Side-chain changes in a minibinder against a Bacteroidota SHS2 domain-containing protein

This site on an SHS2 domain-containing protein from Bacteroidota poses a problem of mixed chemistry. A helix bearing acidic, hydroxyl and nonpolar side chains lies between strands and loops, so a binder must cover hydrophobic surface while accommodating nearby charges and hydrogen-bonding groups.

Target sequence: MKVEYLPHTADIRMRITAAHLQELFHVGIIGMGNILKENFCLQDYPFDQKLKIEITASDPTCLLIDFLSEVLSVSCTEKGIFCKVIFIEFTPIKTIAEIYGKHVFGFDEEIKAVTYHEADIFKNNDGHWETMVVFDI

Starting binder, 85 residues: DRREDLYRRLERVYYLRVYVAMRAAEEGIAYTEEFRGLFEELRRLFARGGGARAVEYMDEEEMEEAERFVERAEAIIRRIERLLR

All structures and effects described here come from computational prediction, not measurement, and real binding may differ. Each step alters the binder and is compared with the baseline, the best design up to that point.

Step 1. The binder bearing L10Y is predicted to outperform the starting design. Neither side chain at this helix 1 position makes steady target contact, although binder Tyr15 gains a hydrogen bond to target Asp136. The benefit may therefore be indirect. Tyr10 is carried forward.

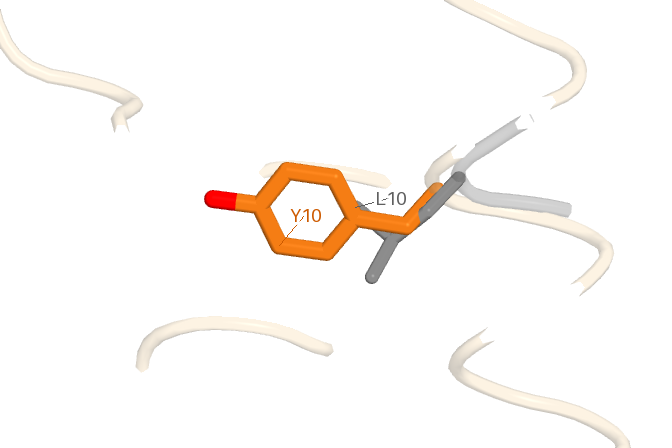
L10Y, with the old side chain gray and the new one orange; target residues, blue in these close-ups, are too distant to appear here. Each close-up shows one of several predicted models, with close polar atoms joined by dashes; the text follows the consensus of the predictions, so the two can differ.

Step 2. Once V18T and Y57D are introduced, the modelled binder becomes much weaker. In helix 1, Thr18 packs against target Leu72 and Lys112 as valine does, while loop position 57 remains without steady contact. Binder Tyr15 loses target Ala113 and Asp136. A hydroxyl may suit the nonpolar contact poorly, but either change could be responsible. Both are discarded.

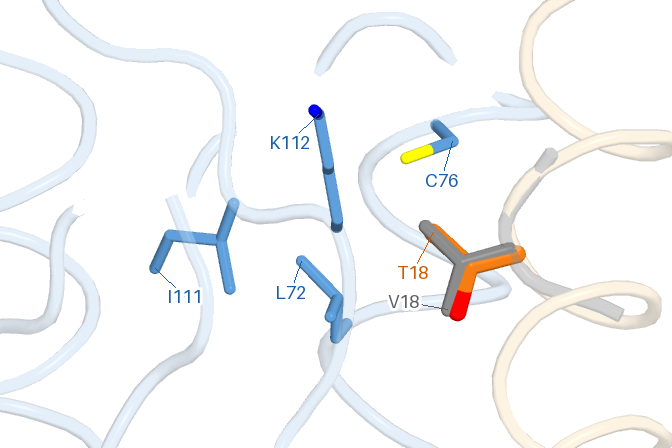
V18T beside target Leu72, Cys76, Ile111 and Lys112.

Step 3. Checked in silico, A47N looks like a large downgrade. This helix 2 position keeps its backbone hydrogen bond with target Thr56, and asparagine adds packing and a hydrogen bond at target Glu54. However, binder Arg17, Met22 and Arg53 lose contacts, suggesting that the larger residue shifts the binder. Ala47 stays.

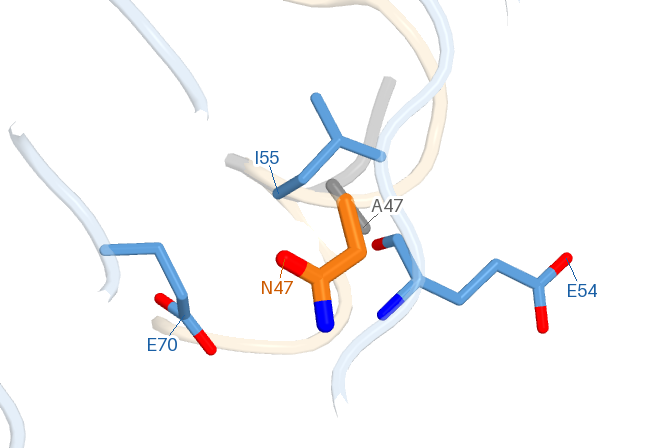
A47N near target Glu54, Ile55 and Glu70.

Step 4. A47V makes predicted binding much weaker. Valine also keeps the backbone bond and reaches target Glu54, while binder Tyr15 loses target Lys112 and binder Arg17 loses its packing against target Ser73. Since polar and nonpolar replacements both fare badly, room beside this target strand is probably limited. Ala47 again stays.

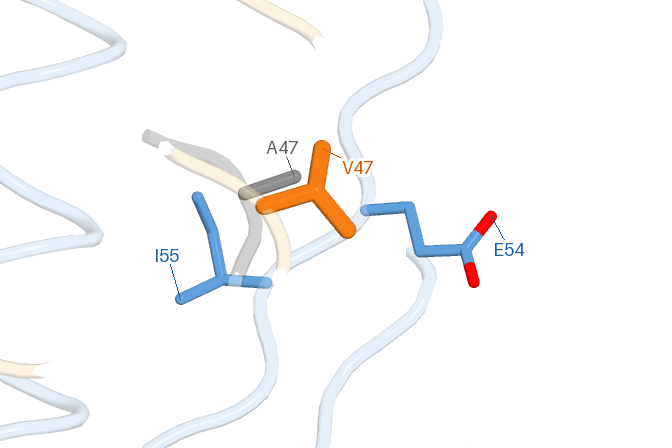
A47V near target Glu54 and Ile55.

Step 5. The complex with the A21M and A25L variant is expected to hold far less tightly than the baseline, and its arrangement cannot be modelled reliably. In the baseline, these helix 1 alanines lie close to the target: Ala21 grazes Ser73, Cys76 and Thr77, and Ala25 meets Lys79. Added bulk at either could hold the helices apart. Neither change is kept.

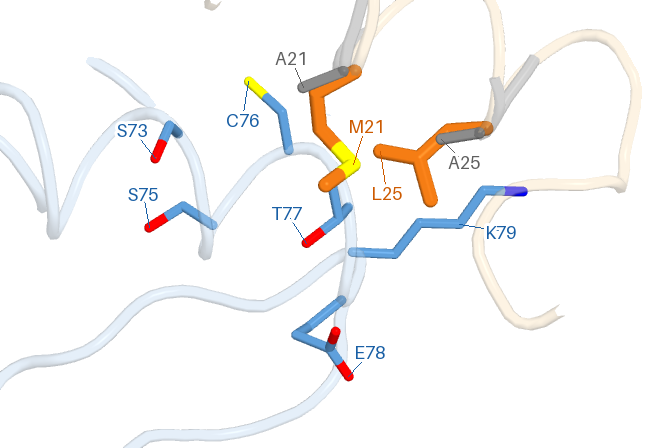
A21M and A25L superposed on the baseline pose, with target Ser73, Cys76, Thr77 and Lys79.

Step 6. The binder bearing A25S is predicted to perform like the baseline. Serine preserves the packing against target Lys79 and adds a hydrogen bond to the backbone of target Cys76. A small polar group evidently fits, though its bond may only repay the cost of shedding water. Ala25 remains.

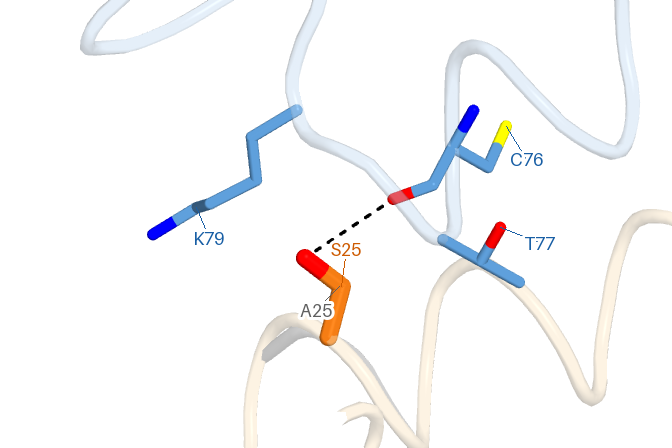
A25S beside target Cys76, Thr77 and Lys79.

Step 7. With Y15W and R17T introduced, the binder is predicted to be far weaker, and no dependable pose emerges. Both changes replace polar contacts from helix 1. Baseline Tyr15 packs against target Lys112, Ala113 and Asp136, hydrogen-bonding to the last. Baseline Arg17 forms a salt bridge with target Glu70 and contacts Ser69 and Ser73. This step cannot apportion the loss, and both changes are dropped.

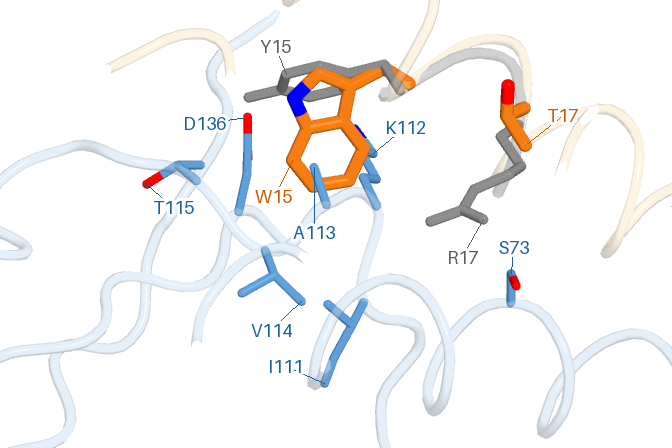
Y15W and R17T superposed on the baseline pose, with target Ser73, Lys112, Ala113 and Asp136.

Step 8. In silico, R17K with A52F looks like a wash. Lysine retains the salt bridge to target Glu70 but gives up arginine's contacts with Ser69 and Ser73. In the binder's loop, Phe52 packs against target Tyr116, as alanine does. Positive charge may be the main requirement at position 17, although the changes could offset each other. The baseline stands.

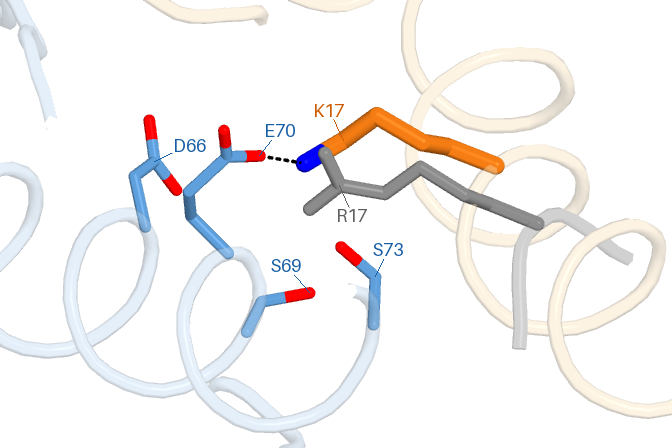
R17K with target Asp66, Ser69, Glu70 and Ser73.

Step 9. F39G sharply weakens computed binding. Glycine removes the helix 2 ring that packs against target Thr77, and binder Tyr15 loses target Ala113 and Asp136. Lost nonpolar surface and glycine's tendency to destabilize helices are both plausible causes. Phe39 is retained.

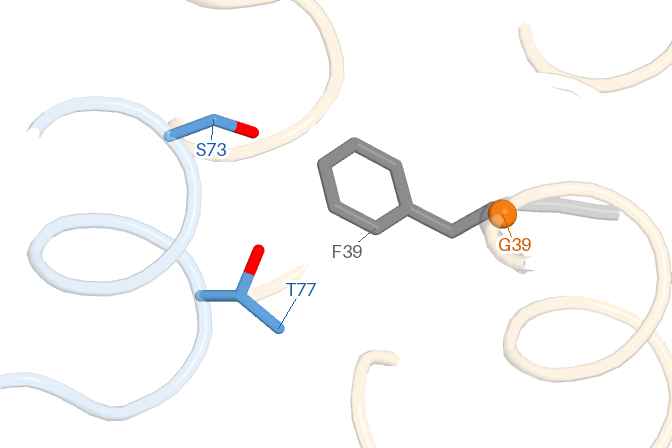
F39G opposite target Ser73 and Thr77.

Step 10. The variant carrying V18I and A54H is predicted to bind more tightly than the baseline. Ile18 keeps valine's contacts with target Leu72 and Lys112 and also reaches Ser73, while loop position 54 has no steady contact before or after. Binder Tyr14 trades target Asp66 for hydrogen bonds to Ser69 and the Val114 backbone, plus packing against Ala113. Fuller packing by isoleucine is a plausible explanation, but neither change is tested alone. Both are carried forward.

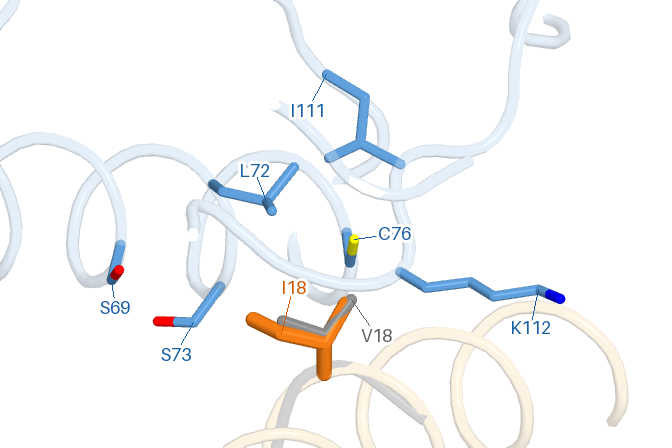
V18I among target Ser69, Leu72, Ser73 and Lys112.

Step 11. The binder bearing R17L is predicted to fall far short of the baseline, with its placement on the target left uncertain. Leucine can reproduce neither arginine's salt bridge to target Glu70 nor its hydrogen bond to Ser73. Alongside the lysine variant, this points to a need for positive charge. Arg17 stays.

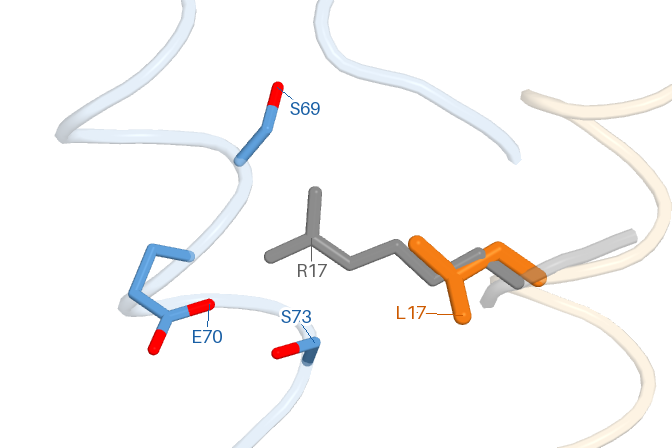
R17L superposed on the baseline pose, with target Ser69, Glu70 and Ser73.

Step 12. Once Y31H is introduced, the modelled binder is neither tighter nor weaker. Tyrosine in this loop has no steady target contact, and histidine only brushes target Thr77 and Glu78. Binder Arg36 loses its salt bridge to Glu78, suggesting that this pairing is dispensable. The change is not adopted.

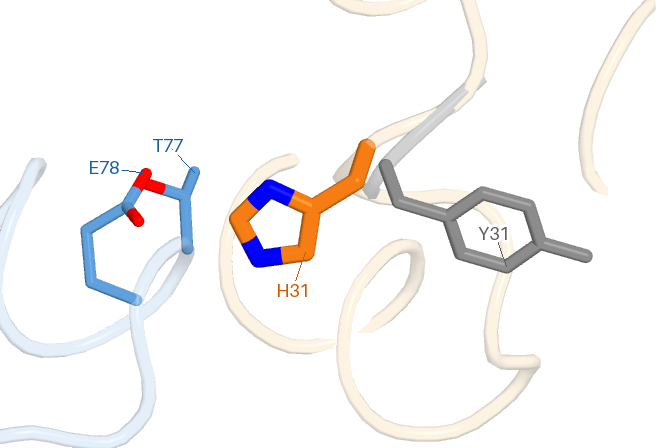
Y31H near target Thr77 and Glu78.

Step 13. Examined in silico, R53T appears neutral. Threonine at this loop position still packs against target Tyr116 but lacks arginine's salt bridge to Asp59 and contact with Cys62. These apparently contribute little, perhaps because water competes for the charges. Arg53 remains.

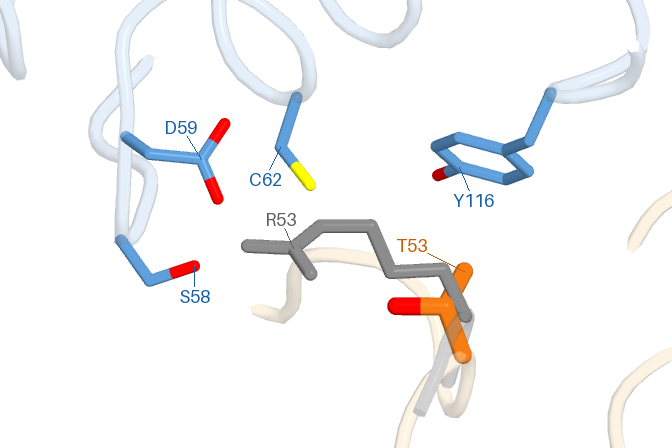
R53T with target Ser58, Asp59, Cys62 and Tyr116.

Step 14. E26D leaves predicted binding essentially unchanged. Glu26 in helix 1 has no steady contact in the baseline, whereas aspartate pairs with target Lys79 but also approaches the like charge of Glu110. Binder Met22 loses its packing against Glu110. Gains and losses may cancel, and Glu26 is kept.

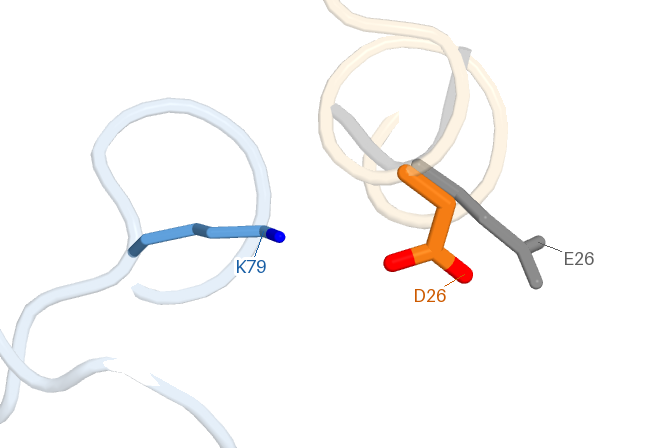
E26D beside target Lys79.

Step 15. The complex with the Y15I and A30L variant is predicted to be much looser than the baseline. Ile15 only skims target Lys112, Ala113 and Asp136, losing tyrosine's packing and hydrogen bond, and binder Tyr14 switches partners. In the loop, Leu30 adds target Lys79 to alanine's contact with Thr77. Loss of the tyrosine is the likelier cause, though it is not isolated. Both changes are rejected.

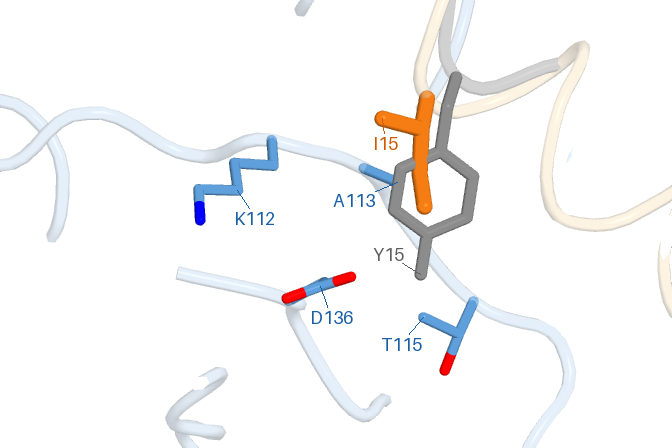
Y15I with target Lys112, Ala113, Thr115 and Asp136.

Step 16. The binder bearing R17E and I18V is expected to perform far below the baseline, and no trustworthy pose is obtained. Glutamate would face target Glu70 with a like charge in place of a salt bridge. Valine shortens the side chain contacting target Leu72, Ser73 and Lys112, but earlier baselines accommodate it, so charge reversal is the stronger suspect. Neither change is kept.

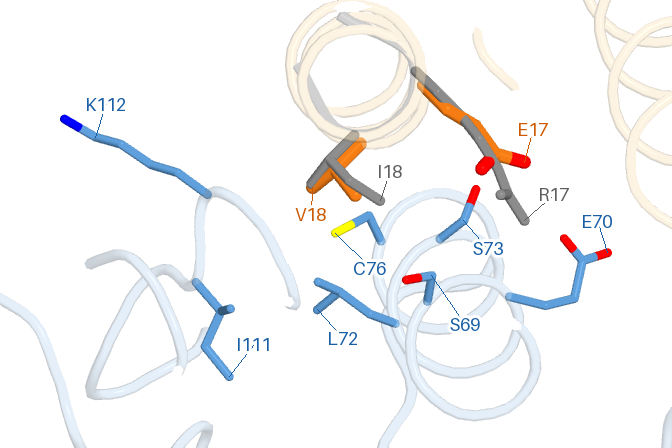
R17E and I18V with target Glu70, Leu72, Ser73 and Lys112.

Step 17. Once R17L and A47N are introduced together, the predicted binder becomes far weaker and its position unresolved. The pair removes the charge facing target Glu70 and enlarges the residue whose backbone bonds to target Thr56. Each is strongly unfavorable alone, and there is no sign of compensation. The baseline stands.

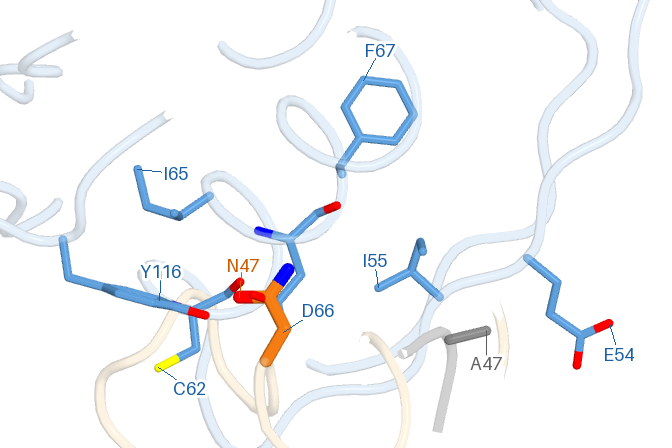
A47N superposed on the baseline pose, with target Glu54, Ile55, Asp66 and Phe67.

Step 18. Checked in silico, Y15W looks like a downgrade. Tryptophan keeps the packing against target Lys112 but loses Ala113 and Asp136, and binder Tyr14 changes partners as in step 15. The larger ring apparently cannot replace tyrosine's fit and hydroxyl. The milder loss than in step 7 suggests that R17T contributes there, although the baselines differ. Tyr15 stays.

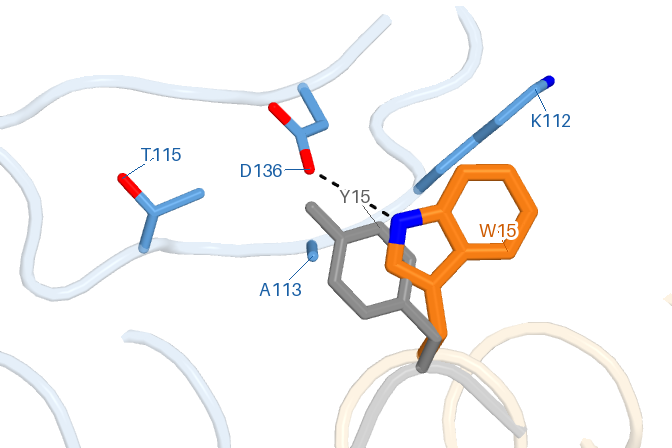
Y15W with target Lys112, Ala113, Thr115 and Asp136.

The best design overall is that of step 10, carrying L10Y, V18I and A54H. It is predicted to bind better than the starting design, with a confidently modelled interface in which binder Tyr10 now hydrogen-bonds to target Tyr116.

Final binder: DRREDLYRRYERVYYLRIYVAMRAAEEGIAYTEEFRGLFEELRRLFARGGGARHVEYMDEEEMEEAERFVERAEAIIRRIERLLR

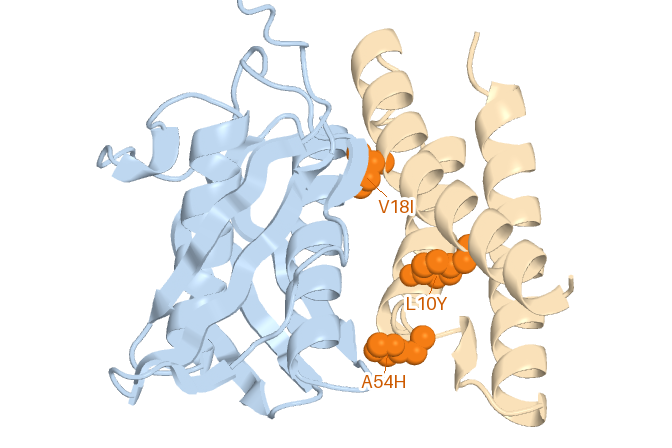
The final complex, with the target pale blue, the binder pale orange and side chains differing from the start as orange spheres.

The predictions favor an interface centered on binder helix 1. Position 17 calls for a positive side chain opposite target Glu70, position 15 for tyrosine reaching target Asp136, and position 18 probably for a branched nonpolar residue against target Leu72 and Lys112. Tyrosine is also favored at position 10, while binder Tyr14 makes shifting contacts but is never itself changed. On helix 2, the predictions favor keeping Phe39 against target Thr77 and a small Ala47 whose backbone bonds to target Thr56. Binder positions 26, 31 and 53 tolerate the replacements tried, and position 25 accepts serine. They disfavor neutral or acidic residues at 17, glycine at 39, larger side chains at 47, and enlarging 21 and 25 together.